# Substitutions in a minibinder against adenylyl-sulfate kinase

Target, adenylyl-sulfate kinase: MRENEPHRTGPVLIVIGGLPATGKSTVGRAVARRLGGSCLGIGTTRQSLYAFAEHGGDTDTLRHAVTHGLGYSVAYALVEDLLSQGQCVFAECVNSRKATRDAWAALARRTEARFHEVELLCPDPTEHDYWRTAGRALAEP

Starting binder: PKLIFKVYSKDAHWVVDYLLAYFREAGPLADILSVEYKRDKDGNPYYEIVIEDNGWMAAVAAQ

Modelled complex:
Amino acid sequence: MRENEPHRTGPVLIVIGGLPATGKSTVGRAVARRLGGSCLGIGTTRQSLYAFAEHGGDTDTLRHAVTHGLGYSVAYALVEDLLSQGQCVFAECVNSRKATRDAWAALARRTEARFHEVELLCPDPTEHDYWRTAGRALAEP
Amino acid sequence: PKLIFKVYSKDAHWVVDYLLAYFREAGPLADILSVEYKRDKDGNPYYEIVIEDNGWMAAVAAQ
Repeated sequence: MRENEPHRTGPVLIVIGGLPATGKSTVGRAVARRLGGSCLGIGTTRQSLYAFAEHGGDTDTLRHAVTHGLGYSVAYALVEDLLSQGQCVFAECVNSRKATRDAWAALARRTEARFHEVELLCPDPTEHDYWRTAGRALAEP
Repeated sequence: PKLIFKVYSKDAHWVVDYLLAYFREAGPLADILSVEYKRDKDGNPYYEIVIEDNGWMAAVAAQ
């Protein structure tokens, strides 16, 4: 296989899933750096929306929307824009629902991106506490 | 501590090879313990890569 060629023939979407505090954002950033791609975390979009709500809005409607997937909707739009420009993107999210997994796949098809799903697990509960301490856990739906 | 990657995709070999090459470059900070082809409870095939983290996560978090 010509290993240096597959990621050069078009956009690539890699989705890294896992429970909060599993280190998936740290892994995603490290791997994306080596590929020259961008890493986008759903935790980042959620935190931005919560911060906006705290600074002056009616927070109940917005908070409800974020807990019901607004952060994913924003991320889907941003990722589609980047893939349509030929970029390579690592999307980091919990990704536990079939609806989100199907949405990523559909987005990859629309942009003709090569699509890969990766799930990251930390099987020892004690090691979950380690990642939470080291990596700053974020709440996600 | 252990990191487990489950890689689902049509072209999974590319991602698996990439992850293995990546962790081989980590030297003593990470050990590749296993690579296995498995099916989940719904019958979906995936590759399982198990990594022993000997300081790799802390090192990359500092970058």

All structures and outcomes below are model predictions, and none was tested experimentally.

## Round 1: E25R and W56Q

The predicted outcome of binder substitutions E25R and W56Q for target engagement was no change. In helix 1, a salt bridge to target R34 became a pairing of like charges, and in helix 2, Q56 lost the tryptophan's contacts with target V27 and A30. The contacts did not explain this tolerance. The starting binder remained the template, the best design so far.

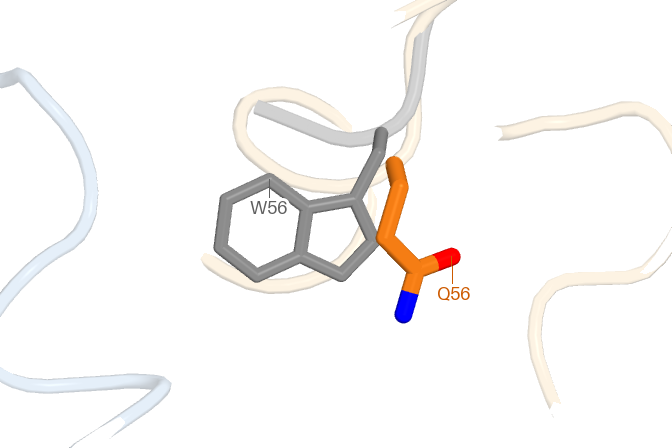
W56Q, with the old binder laid onto the new pose, the old side chain gray and the new one orange; target residues, elsewhere blue, are too distant to be drawn. Only one of the repeated predictions is pictured each time, with dashes for its possible hydrogen bonds; the text follows the consensus of the predictions, so the two can differ.

## Round 2: E25Q

The modelled interface after E25Q was plausibly more stable. Glutamine only grazed target R34, where glutamate had formed a salt bridge, so the contacts offered no clear reason for the gain. This variant became the template.

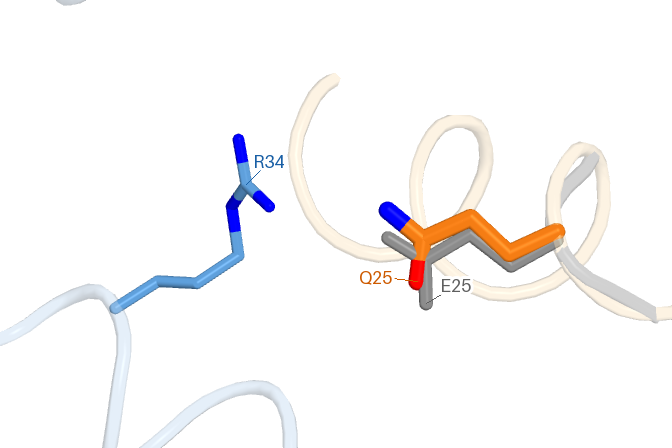
E25Q beside target R34, with the old binder laid onto the new pose.

## Round 3: Y22Q and Q25F

With Y22Q and Q25F applied to helix 1, predicted binding was reduced. Y22 had rested against target V27 and A30, whereas Q22 lay against target R34, and F25 found no lasting partner. The binder shifted, bringing its M57 onto target G23, T26 and V27. Loss of aromatic cover on the target helix may have mattered, but neither substitution was isolated. Both were dropped.

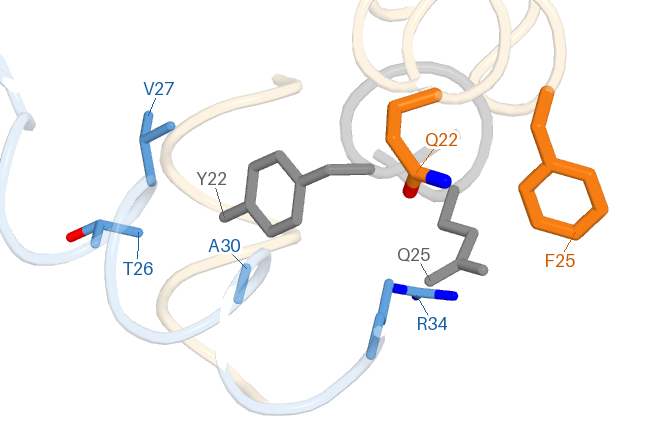
Y22Q and Q25F with target T26, V27, A30 and R34.

## Round 4: V7L and V15K

The computed outcome of V7L and V15K for engagement was a large loss. V7 in strand 1 had contacted target V118, and V15 in helix 1 had contacted target H116, but the variant could not be placed reliably. Extra bulk at position 7 or a poorly solvated charge at 15 might have been responsible. The template was kept.

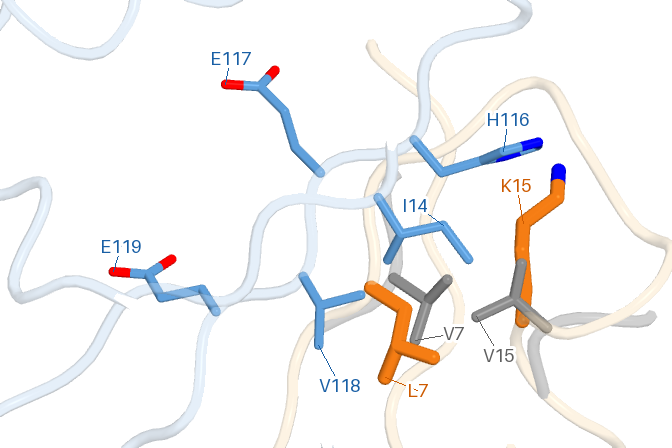
V7L and V15K laid onto the earlier pose, near target I14, H116 and V118.

## Round 5: D11Y

After D11Y, the interface was predicted to be less stable. This binder loop aspartate had formed a salt bridge with target R114, which neutral tyrosine could not reproduce. The variant's placement was uncertain, so that explanation remained tentative. D11 was retained.

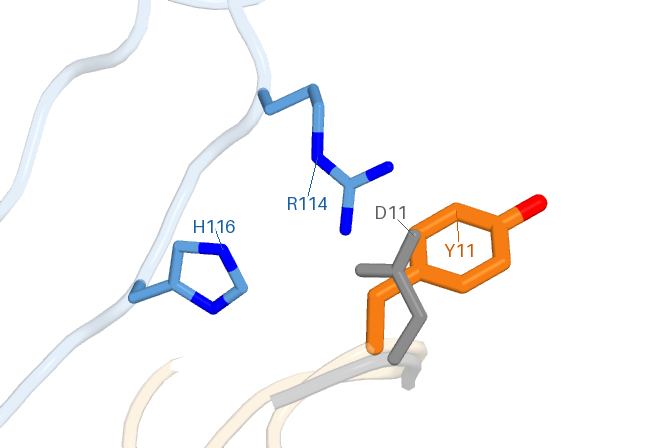
D11Y with target R114 and H116.

## Round 6: I4Q and W56N

With I4Q and W56N, binding was expected to weaken. Q4 in strand 1 preserved the backbone hydrogen bond to target L121 and the contact with target P123, while N56 lost the tryptophan's packing against target G23 and V27. Because removing W56 had been tolerated in round 1, that lost packing was not a sure explanation. Neither substitution was kept.

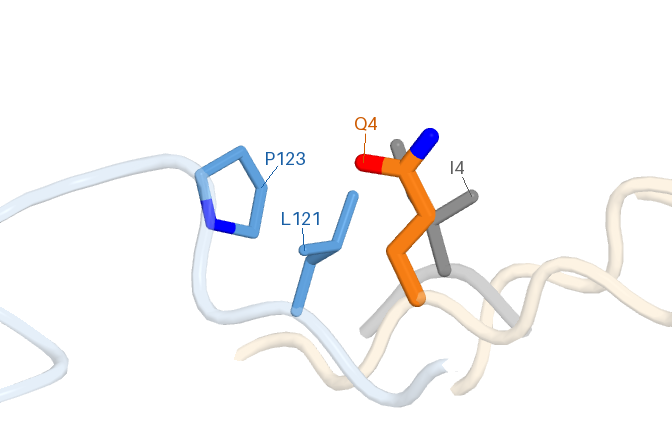
I4Q with target L121 and P123.

## Round 7: S9G and Q25E

The predicted result of S9G and Q25E was a large improvement in engagement. Loop residue S9 had hydrogen-bonded to target H116, whereas G9 only brushed target F115 and H116. However, binder Y8 gained a backbone hydrogen bond to that histidine, and binder W14 also bonded to it. E25 restored the salt bridge with target R34.

This variant became the template. It differed from the starting binder only by S9G, which tied the gain to glycine. Its small size or backbone freedom probably let neighbouring residues settle around the histidine.

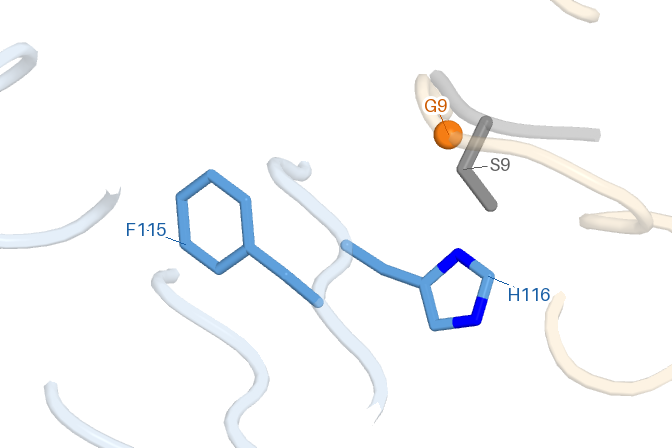
S9G with target F115 and H116.

## Round 8: K10I and A12L

The modelled interface after K10I and A12L was plausibly less stable. Loop position 10 exchanged faint contact with target R114 and H116 for equally faint contact with target F115 and H116, and position 12 in helix 1 still only skimmed that histidine. The added hydrophobic surface apparently found little to bury against. The template was unchanged.

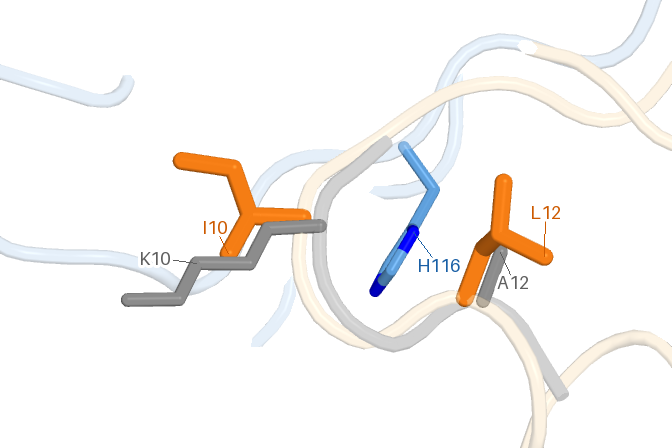
K10I and A12L with target H116.

## Round 9: K2R and F5Y

With K2R and F5Y applied to strand 1, predicted binding was maintained. R2 rested on target P123, which lysine had only grazed, and Y5 kept the phenylalanine's contacts with target V27 and L120. Conserved charge and aromatic character may explain the tolerance. Neither was carried forward.

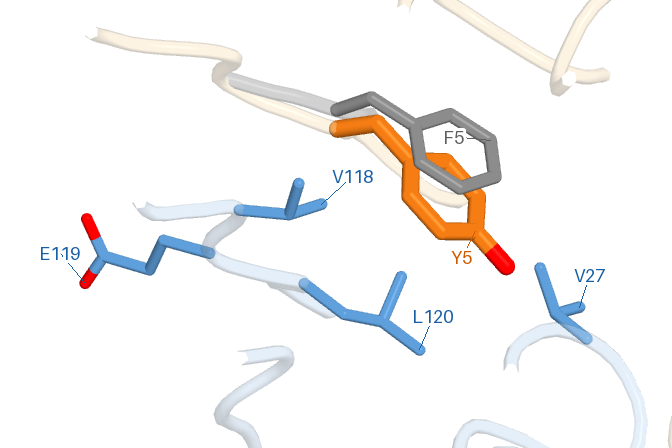
F5Y with target V27, V118, E119 and L120.

## Round 10: V7Y and Y22E

The computed effect of V7Y and Y22E on engagement was a large loss. Y7 still contacted target V118, while E22 left target A30 for a salt bridge with target R34. Binder W14 also lost contact with target I14. Crowding at position 7 or removal of the ring at 22 could have outweighed the new charge pair. Both were discarded.

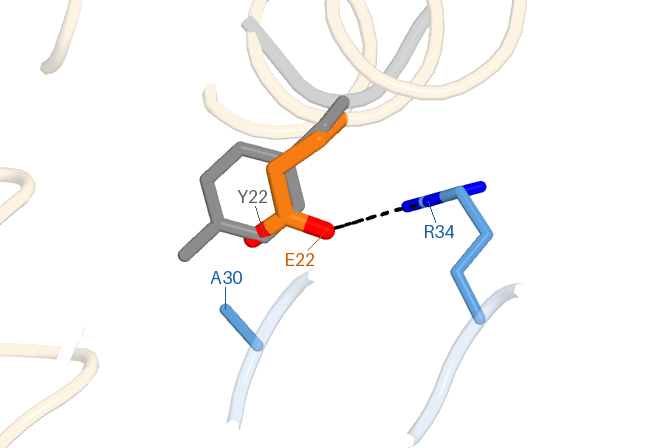
Y22E with target A30 and R34.

## Round 11: L3W and I4W

After L3W and I4W in strand 1, the interface was predicted to lose stability. Position 3 extended its contacts from target C122 to target T22 and L120. W4 kept the backbone bond to target L121 and reached target P123. These added contacts did not account for the decline, and the template stood.

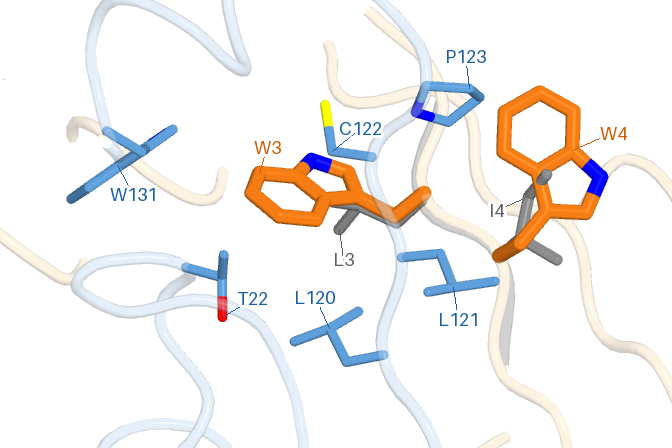
L3W and I4W with target T22, L120, L121, C122 and P123.

## Round 12: D11Y

With D11Y applied to the G9 template, expected binding was reduced. Here D11 had only lightly touched target R114 and H116, and Y11 retained just the marginal histidine contact. A broken salt bridge therefore could not explain both this result and round 5, although looser attraction to the arginine might. D11 again stayed.

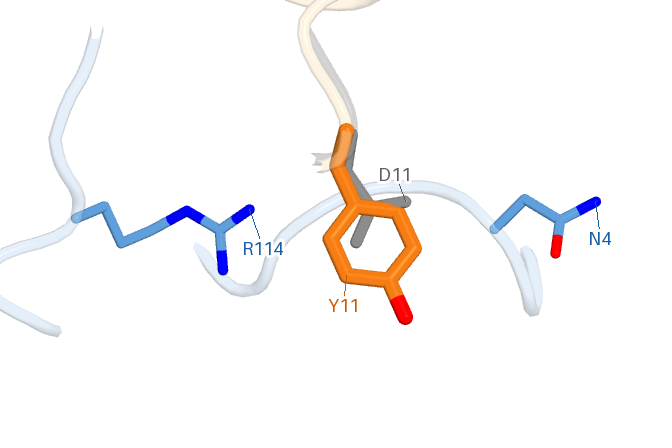
D11Y with target N4 and R114.

## Round 13: L3F and A12I

The predicted outcome of L3F and A12I was a steep fall in engagement. Position 3 moved from target C122 to target L120, and I12, like alanine, scarcely reached target H116. The contacts gave no clear cause, although enlarging these positions had also accompanied losses in rounds 8 and 11. Neither substitution was adopted.

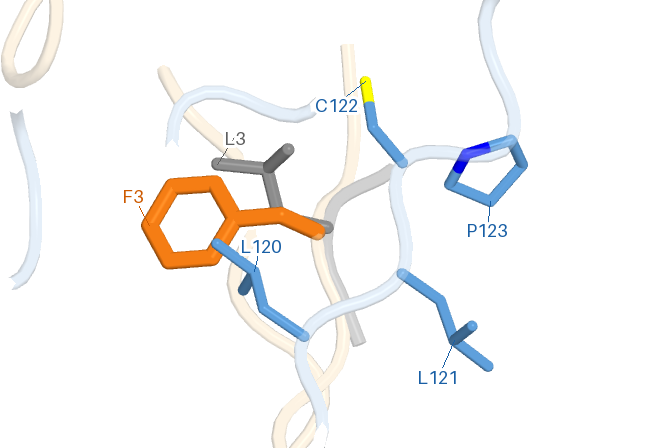
L3F with target L120, L121, C122 and P123.

## Round 14: I4V and V7M

The modelled interface after I4V and V7M was plausibly much less stable. V4 retained the backbone bond to target L121 and added contact with target P123, while M7 remained against target V118. Nothing there explained the drop, but together with rounds 4 and 10 it suggested that position 7 suited compact, strand-favouring valine. The template was retained.

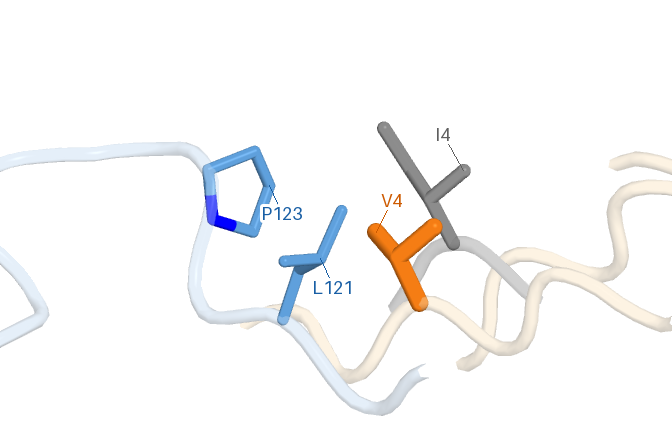
I4V with target L121 and P123.

## Round 15: Y18D

With Y18D in helix 1, binding was predicted to hold steady. Aspartate kept contact with target L35 but lost the tyrosine's hydrogen bond to target E5 and its packing against target R34. New contacts elsewhere, including binder L19 with target V31, may have compensated. The ring appeared dispensable, though Y18D was not carried forward.

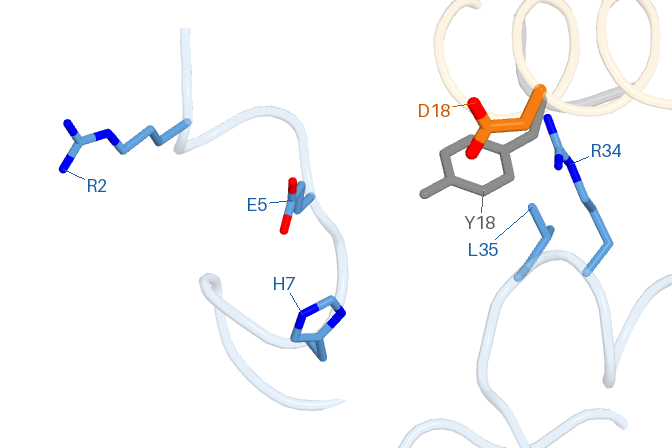
Y18D with target E5, R34 and L35.

## Round 16: G9L and M57S

The computed outcome of G9L and M57S for engagement was a large loss. G9 had lain at the edge of target F115 and H116, and M57 in helix 2 had contacted target G23. No dependable pose emerged for the variant. Leucine may have undone the fit that glycine allowed, but its effect could not be separated from that of M57S. Both were dropped.

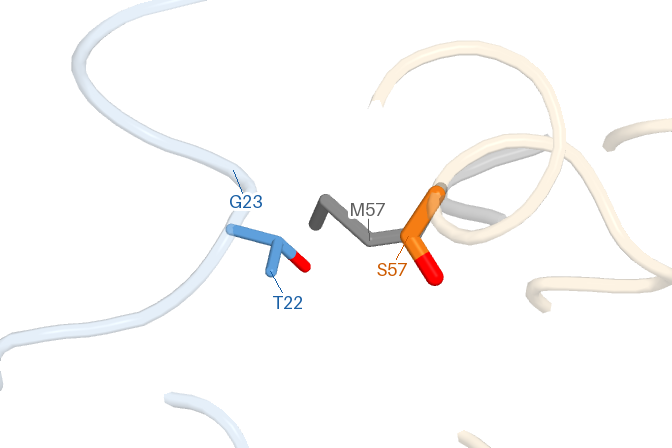
M57S with target T22 and G23.

## Round 17: V15L and Y18E

After V15L and Y18E, the interface was predicted to be more stable. L15 kept contact with target H116 and also reached target I14. E18 gave up the hydrogen bond to target E5 but formed a salt bridge with target R34 while staying against target L35. Binder L19 and Y22 both gained contact with target V31. Fuller hydrophobic packing and charge pairing could each have contributed, and the pair entered the template together.

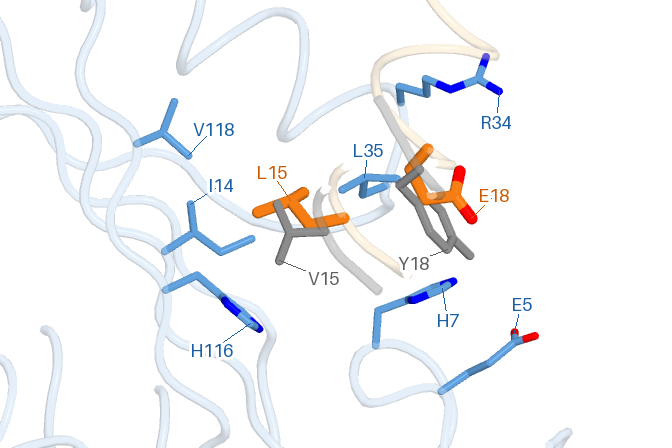
V15L and Y18E with target I14, R34, L35 and H116.

## Round 18: L15Q and Q63W

With L15Q and Q63W applied, predicted binding was sharply reduced. Q15 touched target H116 but no longer target I14, and binder W14 lost its contacts with target V12 and I14 and its hydrogen bond to the histidine. At the binder's C terminus, W63 replaced a hydrogen bond to target R33 with packing. A polar residue at 15 may have disrupted the hydrophobic cluster, consistent with round 4, although Q63W could have contributed. The template was unchanged.

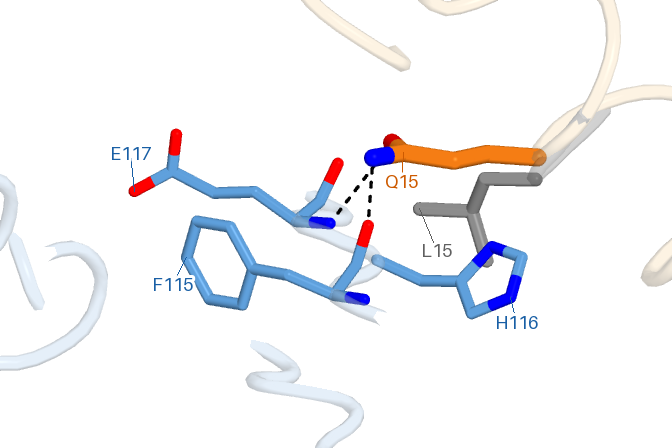
L15Q with target F115, H116 and E117, the old binder laid onto the new pose.

## Round 19: G9V and W14V

The predicted outcome of G9V and W14V for engagement was a large loss. W14 in helix 1 had contacted target V12, I14, L35, R114 and H116, whereas V14 met target N4 and E5 in a shifted pose. V9 pressed against target H116, which glycine had only brushed. Removing the large ring, crowding the loop, or both probably displaced the binder. Neither substitution was kept.

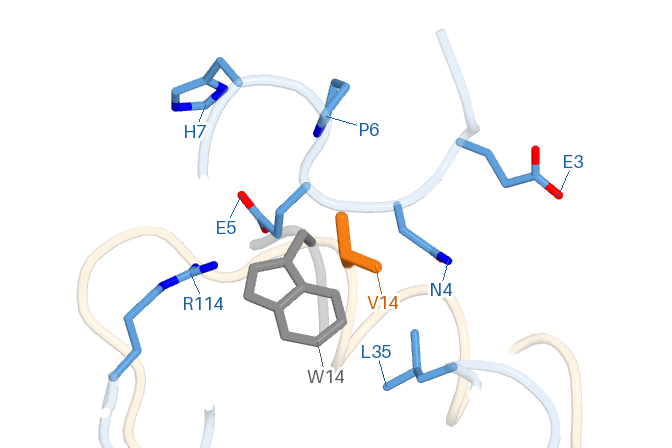
W14V with target N4, E5, L35 and R114.

## The S9G, V15L and Y18E design

The round 17 template was the best overall, with a confidently modelled interface and predicted binding far better than that of the starting binder.

Final binder: PKLIFKVYGKDAHWLVDELLAYFREAGPLADILSVEYKRDKDGNPYYEIVIEDNGWMAAVAAQ

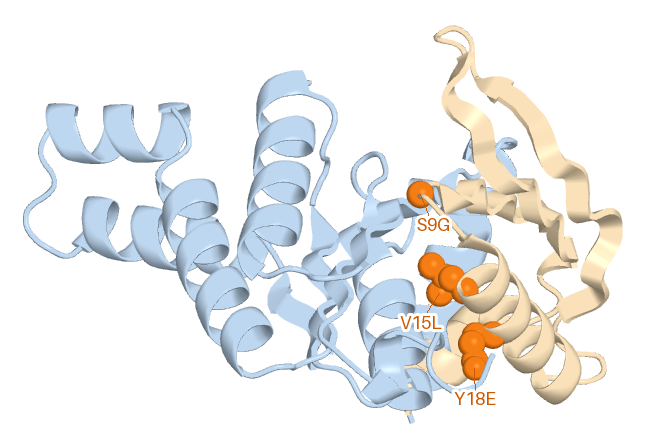
The final complex, with the target pale blue, the binder pale orange and the substitutions S9G, V15L and Y18E marked by orange spheres.

## What the predictions favoured

The predictions favoured a binder strand paired with the target's strand, through backbone hydrogen bonds from binder I4, K6 and Y8 to target L121, E119 and E117. An aromatic residue at binder position 5 covered target V27 and L120, and valine at 7 fitted against target V118. Glycine at 9, the clearest single contributor, appeared to make room around target H116.

In helix 1, the preferred design placed tryptophan at 14 and leucine at 15 against target I14 and H116, with L19 and an aromatic residue at 22 against target V31. Glutamates at 18 and 25 paired with target R34, although neither charge appeared essential. Binder W56, M57 and V60 added nonpolar cover between target G23 and A30, and binder Q63 hydrogen-bonded to target R33.

The predictions disfavoured tyrosine in place of binder D11. Less certainly, because the evidence came from paired substitutions, they also disfavoured larger side chains at binder positions 3, 7 and 12, branched ones at 9, replacement of I4, a small residue at 14, polar residues at 15 and loss of the ring at 22.